Researcher: What surface does the binder cover on this target, a response regulator receiver domain-containing protein from Hymenobacter?

The target sequence is: MLKERHKIFVVDDDPFCLKLMENALRINGFEDVHSFESGATCLNALIEEPDIIFLDQVMDSVSGTDTLKAIKRFNPDIYVVFVSGQQQVEVAVESLKYGAFDYIVKDEQLTSKIGAVLAKILVVRTMLARQKPPRSSRLLSFFNLLSFTFTFLGGLSLFSH

The starting 68-residue minibinder is: MSNFSKKDKAKIRKTAEDLYLEMMKKLMKMFEKAEDSGGDPDDDEEFDIMKRQVQIRLFTNKAWLEDL

Predicted structure:
Amino acid sequence: MLKERHKIFVVDDDPFCLKLMENALRINGFEDVHSFESGATCLNALIEEPDIIFLDQVMDSVSGTDTLKAIKRFNPDIYVVFVSGQQQVEVAVESLKYGAFDYIVKDEQLTSKIGAVLAKILVVRTMLARQKPPRSSRLLSFFNLLSFTFTFLGGLSLFSH
Amino acid sequence: MSNFSKKDKAKIRKTAEDLYLEMMKKLMKMFEKAEDSGGDPDDDEEFDIMKRQVQIRLFTNKAWLEDL
Repeated sequence: MLKERHKIFVVDDDPFCLKLMENALRINGFEDVHSFESGATCLNALIEEPDIIFLDQVMDSVSGTDTLKAIKRFNPDIYVVFVSGQQQVEVAVESLKYGAFDYIVKDEQLTSKIGAVLAKILVVRTMLARQKPPRSSRLLSFFNLLSFTFTFLGGLSLFSH
Repeated sequence: MSNFSKKDKAKIRKTAEDLYLEMMKKLMKMFEKAEDSGGDPDDDEEFDIMKRQVQIRLFTNKAWLEDL
């Protein structure tokens, strides 16, 4: 219920792409958007505590992957979504390995794709807020995590590929 | 995500699932170490960070599966 108050960073070394992303975010109702033309300037601004970062995969100086790693070292709770001009499974796999929440391709459906991933992030943040245990309840918090694991991975029949 | 082939989607799904299981295994080992040494895992910043990352990965995997 504070979804429009999320602080969002957009990182892309192409100013045209930054404008496309800004417009897509505005259409989806997000107004607190800050744009950066490099991974380095984004990293220098992390003290502003963004909630979500849309990160271009291909940049000339610091790669999107290296920037993702640095973001996660700074604050692993920041949701990072890779954005790419082309679809590459190797990049998607690499992004998952280093903690990206999702991977989207810049195409004609960019605005709807951004809306979909933002909706997923908001759901996850809401669910995590409801699951946050008291600080002194280590057993309860671990039990809750195991319970969720059984929900998504438990029972061989629930996990057919 | 919908632009990937069936083969590529399967590779992404397997990667996400394997990653979650590896992270959960690491978290369980960290929990066991803290109990053996008498420490409180909830007071350990590394443990708390890993626990939150496991939670985020679990729900992230759910979101990816819904797209695949």

Modeller: It covers a largely hydrophobic surface running from target Val89 and Tyr103, past Phe101 and Leu128, to Phe142. The structures and binding effects described here come from computation rather than measurement. Mutated residues are always the binder's, and the partners they touch are the target's.

Researcher: What do Lys51Arg, Gln55Leu and Phe59Leu do in helix 2?

Modeller: Lys51 hydrogen-bonds to Ser141, Gln55 touches Leu128 and Leu145, and Phe59 lies against Val124, Met127, Leu128, Phe148 and Phe152. Predicted binding is stronger, so this variant becomes the working design. Arg51 adds Pro133 and Leu145, Leu55 adds Gln131 and Phe148, and Leu59 gives up only Phe152. Leucine plausibly suits the oily surroundings better than glutamine, though no mutation is isolated.

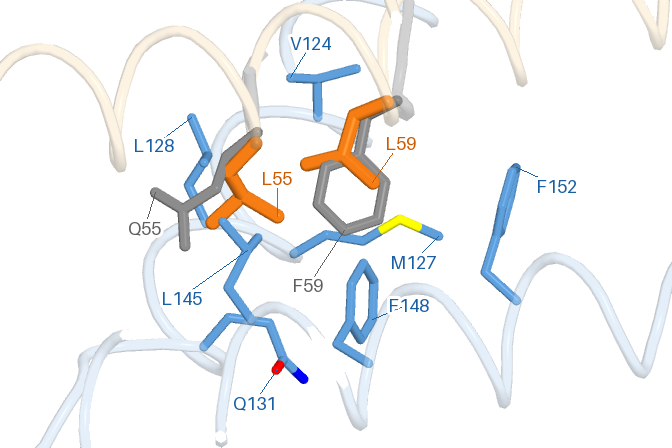
Phe59Leu and Gln55Leu near target Leu128, Leu145 and Phe148, with old side chains gray, new ones orange and target residues blue. These views use one predicted model apiece and draw its polar contacts as dashes; the text counts only contacts that most of the models share.

Researcher: And Leu27Phe with Leu59Asn?

Modeller: Leu27, in helix 1, touches Phe142, while Leu59 meets the patch around Leu128. The variant is predicted to bind worse and is dropped. Phe27 adds Leu145, but Asn59 keeps only Val124. A polar amide probably fits this greasy patch poorly.

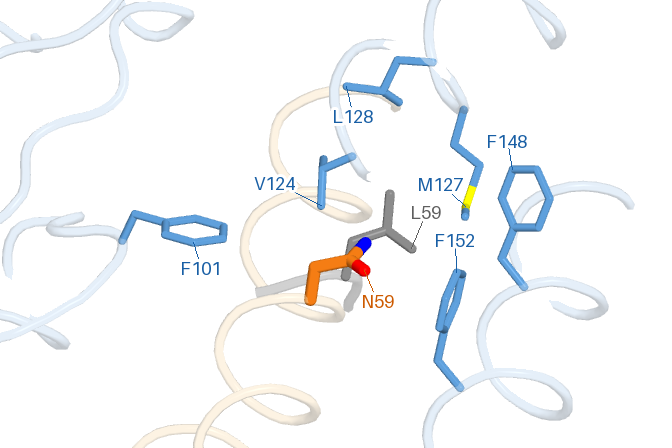
Leu59Asn beside target Val124, Met127, Leu128 and Phe148.

Researcher: What about Phe4Asn with Ala34Gln?

Modeller: Phe4, in the N-terminal loop, nestles among Gln87, Gln88, Val89, Ala92 and Tyr103. Ala34, in helix 1, contacts Arg138. Predicted binding is far weaker, and neither is kept. No reliable pose emerges, so lost aromatic packing is only a possible cause.

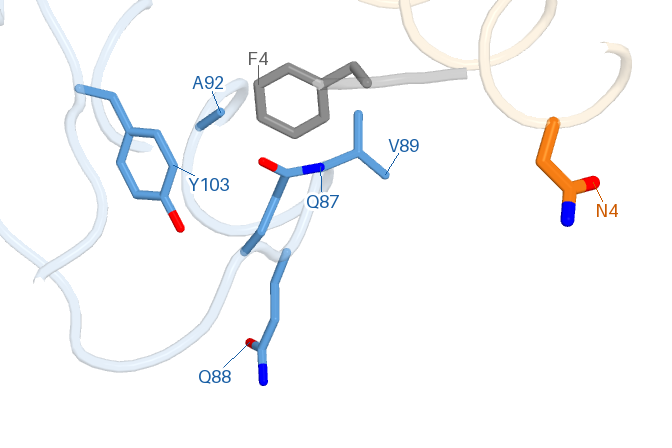
Phe4Asn, laid onto the earlier pose, near target Gln87, Val89 and Tyr103.

Researcher: How do Met1Gln and Phe4Lys fare?

Modeller: Met1 only grazes Lys113, while Phe4 occupies its site by Tyr103. This variant is predicted to bind far worse and is discarded. It too cannot be placed confidently. Both variants put a polar residue at position 4, which suggests the ring matters.

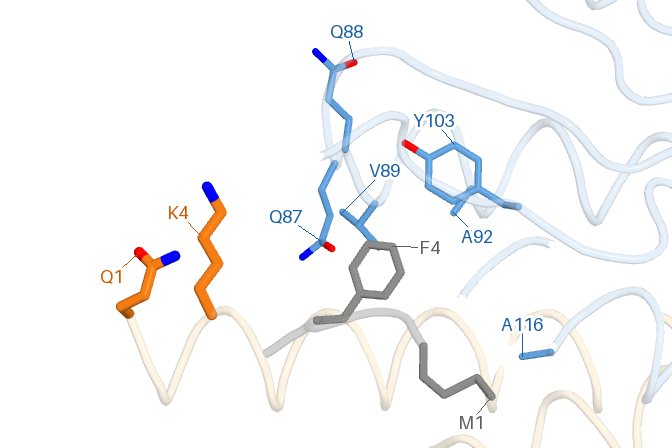
Phe4Lys and Met1Gln, laid onto the earlier pose, near target Val89, Tyr103 and Ala116.

Researcher: What happens with Asn3Gly and Ala63Leu?

Modeller: Asn3 makes a backbone hydrogen bond to Gln87, and Ala63, in helix 2, scarcely reaches Lys120. The pair is predicted to bind better and joins the working design. Gly3 merely brushes Gln87, while Leu63 rests against Lys120, perhaps using its extra length to meet lysine's hydrocarbon stem.

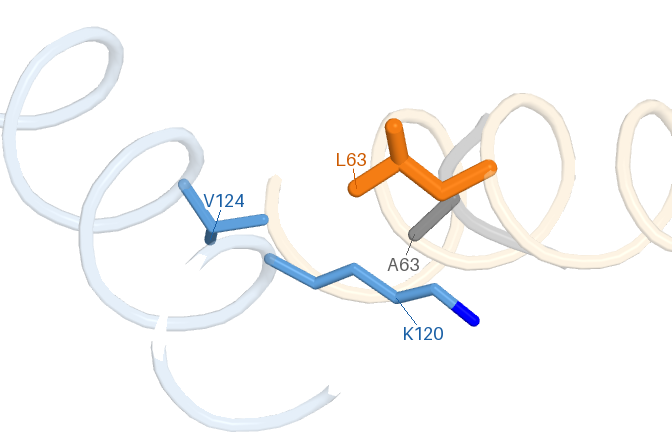
Ala63Leu beside target Lys120 and Val124.

Researcher: And Ala34Ser with Thr60Ile?

Modeller: Ala34 touches Arg138, and Thr60, in helix 2, touches Phe101. Predicted binding is weaker, so both originals stay. The new residues keep those partners, and Ser34 even adds a hydrogen bond to Arg138. Binder Ile56 loses Tyr79, but the contacts offer no clear explanation.

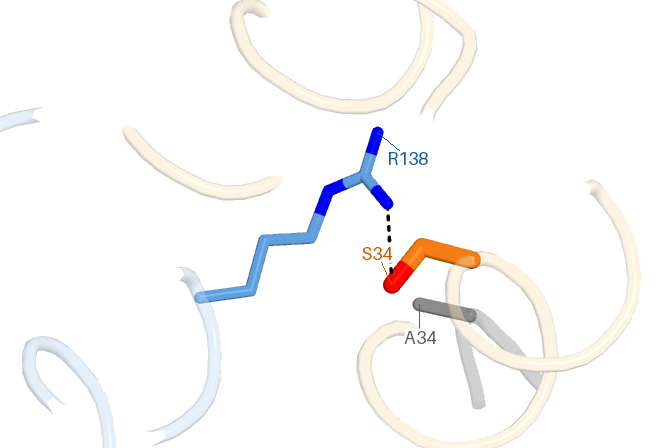
Ala34Ser beside target Arg138.

Researcher: What do Ile12Leu, Arg51Gln and Asp67Asn change?

Modeller: Ile12, in helix 1, touches Val89 and Ala92. Arg51 hydrogen-bonds to the backbones of Gln131 and Ser141, and Asp67 forms a salt bridge with Lys120. The variant is predicted to bind worse and is set aside. The pose shifts: Leu12 adds Val93, Gln51 bonds to Pro134's backbone instead, and Asn67 has no lasting partner. Losing either charged side chain could contribute.

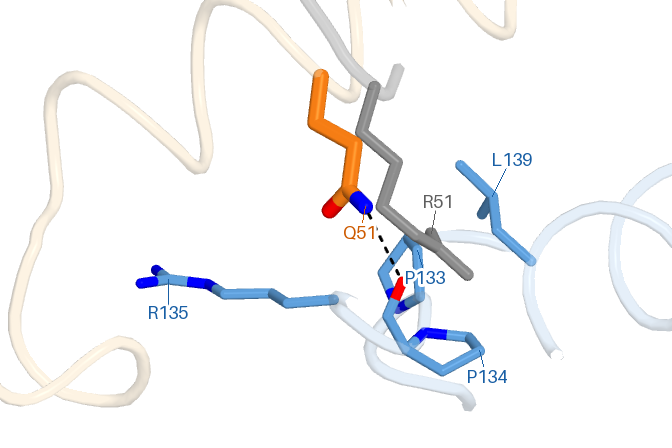
Arg51Gln near target Pro133 and Pro134, with the old binder laid onto the new pose.

Researcher: How about Phe4Leu and Ile56Tyr?

Modeller: Phe4 contacts Gln87, Gln88, Val89 and Tyr103, while Ile56, in helix 2, sits among Tyr79, Phe101, Val124 and Leu128. Predicted binding is weaker, and neither carries forward. Leu4 loses Gln88 and Tyr103. Tyr56 bonds to Gly99's backbone but loses Val124. Leucine may be too small for its site, or tyrosine too bulky for its own.

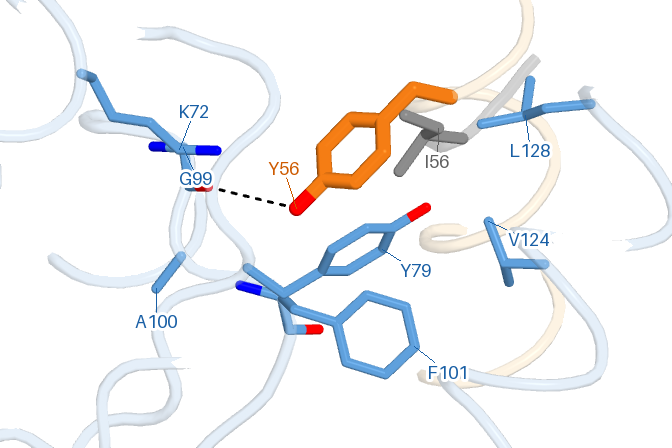
Ile56Tyr among target Tyr79, Gly99, Phe101 and Leu128.

Researcher: And Met23Phe with Ile56Leu?

Modeller: Met23, in helix 1, has no steady partner, and Ile56 occupies that same hydrophobic site. This variant is predicted to bind better and becomes the working design. Phe23 also lacks a partner, and Leu56 keeps Tyr79 and Leu128. The pose shifts, giving binder Phe4 and Arg57 backbone-mediated hydrogen bonds with Gln87 and Leu96, respectively. The benefit may come from that resettling.

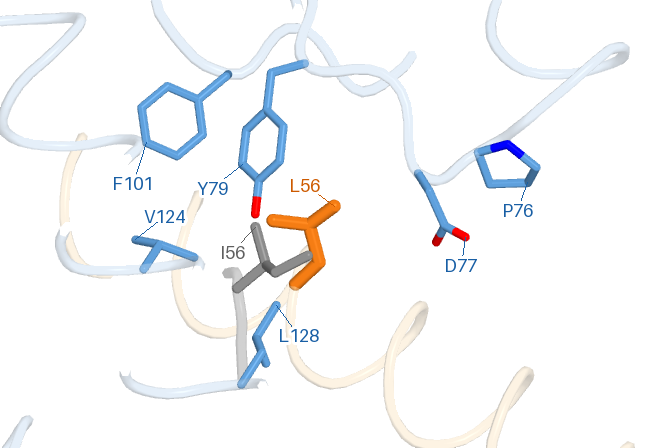
Ile56Leu among target Tyr79, Phe101, Val124 and Leu128.

Researcher: What about Glu45Pro, Asp48Val and Arg52Gln in helix 2?

Modeller: Glu45 makes no stable contact, Asp48 grazes Lys132, and Arg52 pairs with Asp77 while touching Leu128. Predicted binding is far weaker, so the working design stands. There is no trustworthy pose to inspect. Proline might disturb the helix, since it cannot donate a backbone hydrogen bond.

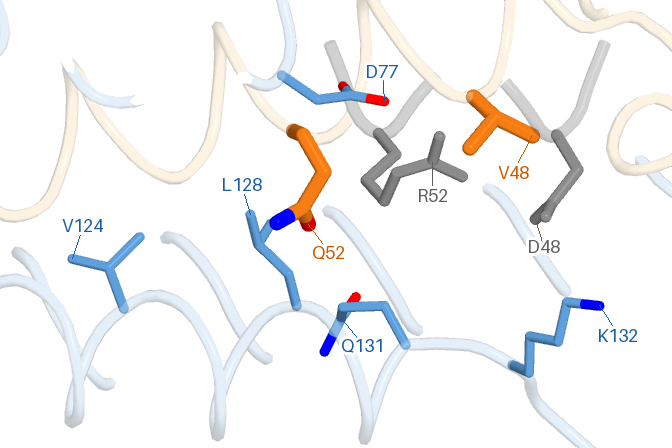
Arg52Gln and Asp48Val, laid onto the earlier pose, near target Asp77, Leu128 and Lys132.

Researcher: And Arg52Gln with Asp67Ser?

Modeller: Arg52 forms a salt bridge with Asp77. Asp67 forms one with Lys120 but lies near the similarly charged Asp102. Predicted binding is about the same, and neither is adopted. Gln52 hydrogen-bonds to Leu128's backbone, and Ser67 hardly reaches Lys120. The new bond and relieved repulsion may offset the lost bridges.

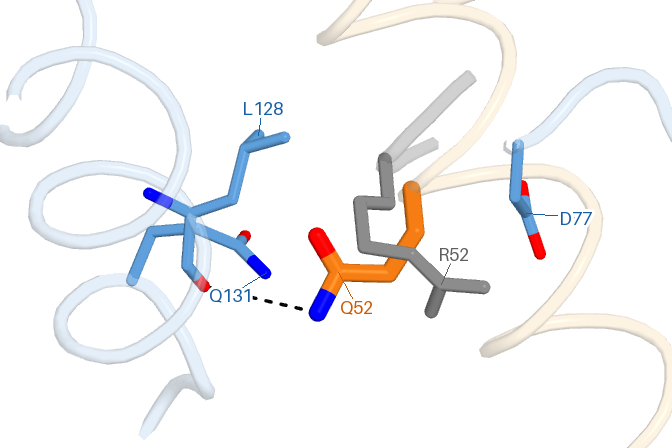
Arg52Gln near target Asp77, Leu128 and Gln131.

Researcher: What if Ser2Asp accompanies Arg52Gln?

Modeller: Ser2, in the opening loop, has no regular partner, while Arg52 meets Asp77 and Leu128. Predicted binding is essentially unchanged, and the working design stays. Asp2 skims Gln87, and Gln52 again bonds to Leu128's backbone, suggesting this salt bridge is replaceable.

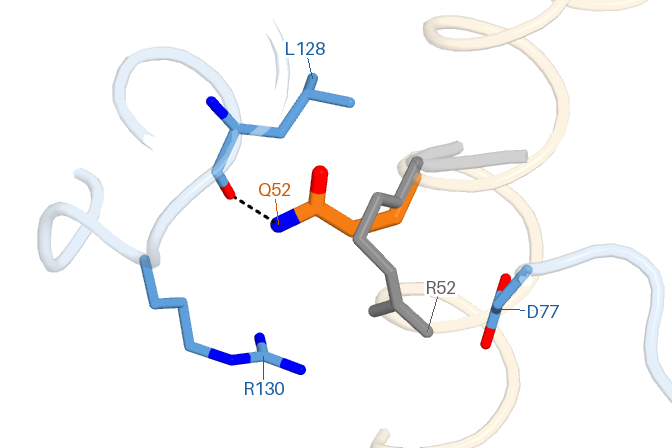
Arg52Gln near target Asp77, Leu128 and Arg130.

Researcher: How do Met24Glu and Asn61Ala fare?

Modeller: Met24, in helix 1, leans on Leu146, and Asn61, in helix 2, just brushes Leu96. Predicted binding is stronger, and both enter the working design. Neither new residue holds a steady contact. Binder Gln53 gains packing against Asp77 while binder Ile12 loses Ala92, which leaves the improvement unexplained.

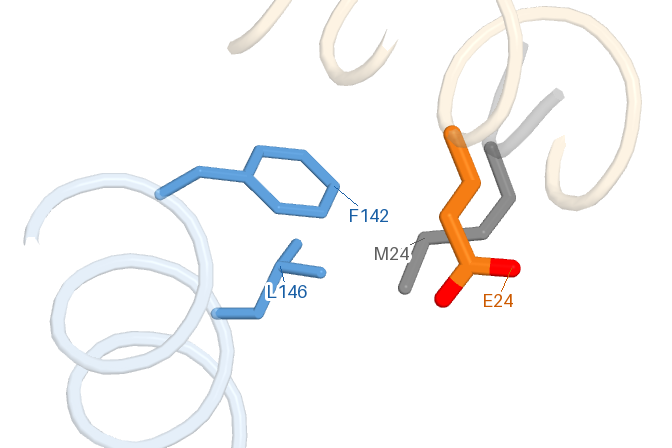
Met24Glu near target Phe142 and Leu146.

Researcher: And Lys29Glu with Asp48Val?

Modeller: Lys29, in helix 1, has no firm contact, while Asp48 now forms a salt bridge with Lys132. The variant is predicted to bind about as well and is not kept. Neither replacement engages the target, so that bridge seems to contribute little.

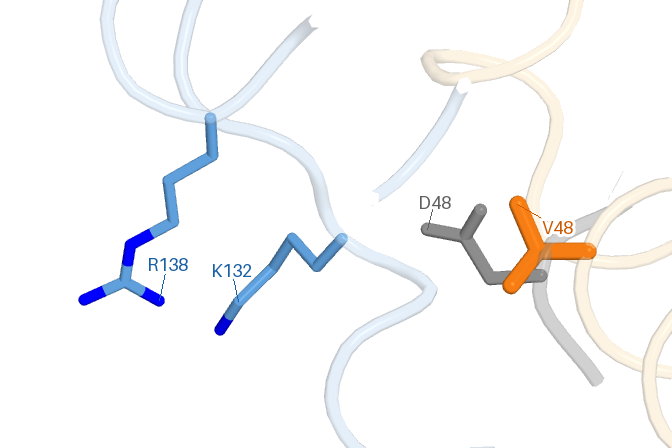
Asp48Val near target Lys132 and Arg138.

Researcher: What do Phe4His and Trp64His do?

Modeller: Phe4 still lies by Val89 and Tyr103. Trp64, in helix 2, touches Ala92, Leu96, Phe101, Asp102 and Tyr103, and hydrogen-bonds to Phe101's backbone. The variant is predicted to bind far worse and is dropped. His4 touches Gln87 and hydrogen-bonds to Tyr103, while His64 retains only Leu96. The smaller, more polar rings probably cover this surface poorly, though their effects cannot be separated.

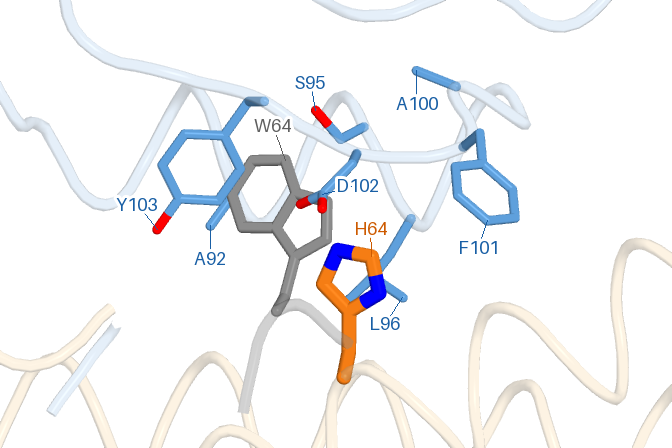
Trp64His among target Ala92, Leu96, Phe101 and Tyr103.

Researcher: What about Leu21Ala, Asp48Val and Arg52Gln?

Modeller: Leu21, in helix 1, has no consistent partner, while Asp48 pairs with Lys132 and Arg52 with Asp77. Predicted binding holds roughly level, and none is adopted. Ala21 and Val48 make no steady contact, and Gln52 bonds to Leu128's backbone. Tolerance of Val48 and Gln52 together points to Glu45Pro as the likely cause of their earlier large loss.

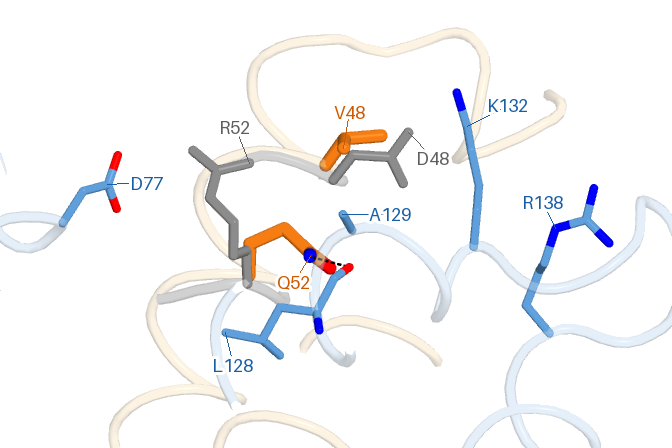
Arg52Gln and Asp48Val near target Asp77, Leu128 and Lys132.

Researcher: Which design comes out best?

Modeller: It carries Asn3Gly, Met23Phe, Met24Glu, Lys51Arg, Gln55Leu, Ile56Leu, Phe59Leu, Asn61Ala and Ala63Leu. It is predicted to bind far better than the start, with a confidently modelled interface.

Its sequence is: MSGFSKKDKAKIRKTAEDLYLEFEKKLMKMFEKAEDSGGDPDDDEEFDIMRRQVLLRLLTAKLWLEDL

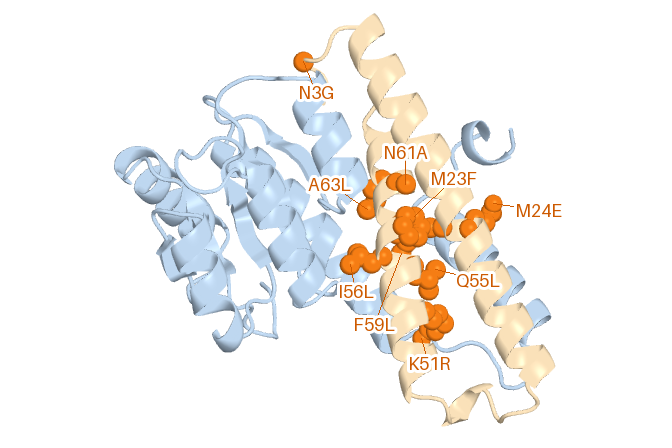
The final complex, with the target pale blue, the binder pale orange and side chains that differ from the start as orange spheres.

Researcher: What does this target want from a binder?

Modeller: The predictions favor large aromatics at binder positions 4 and 64: phenylalanine against Val89 and Tyr103, and tryptophan against Leu96 and Phe101. They favor leucines at binder positions 55, 56 and 59 around Leu128, and at 63 beside Lys120, with Arg51 reaching the target backbone. The salt bridges from binder positions 48, 52 and 67 appear negotiable.

Because the mutations come in groups, these assignments remain inferences. Within that limit, the predictions argue against smaller or polar residues at binder positions 4 and 64, a polar residue at 59, and proline at 45.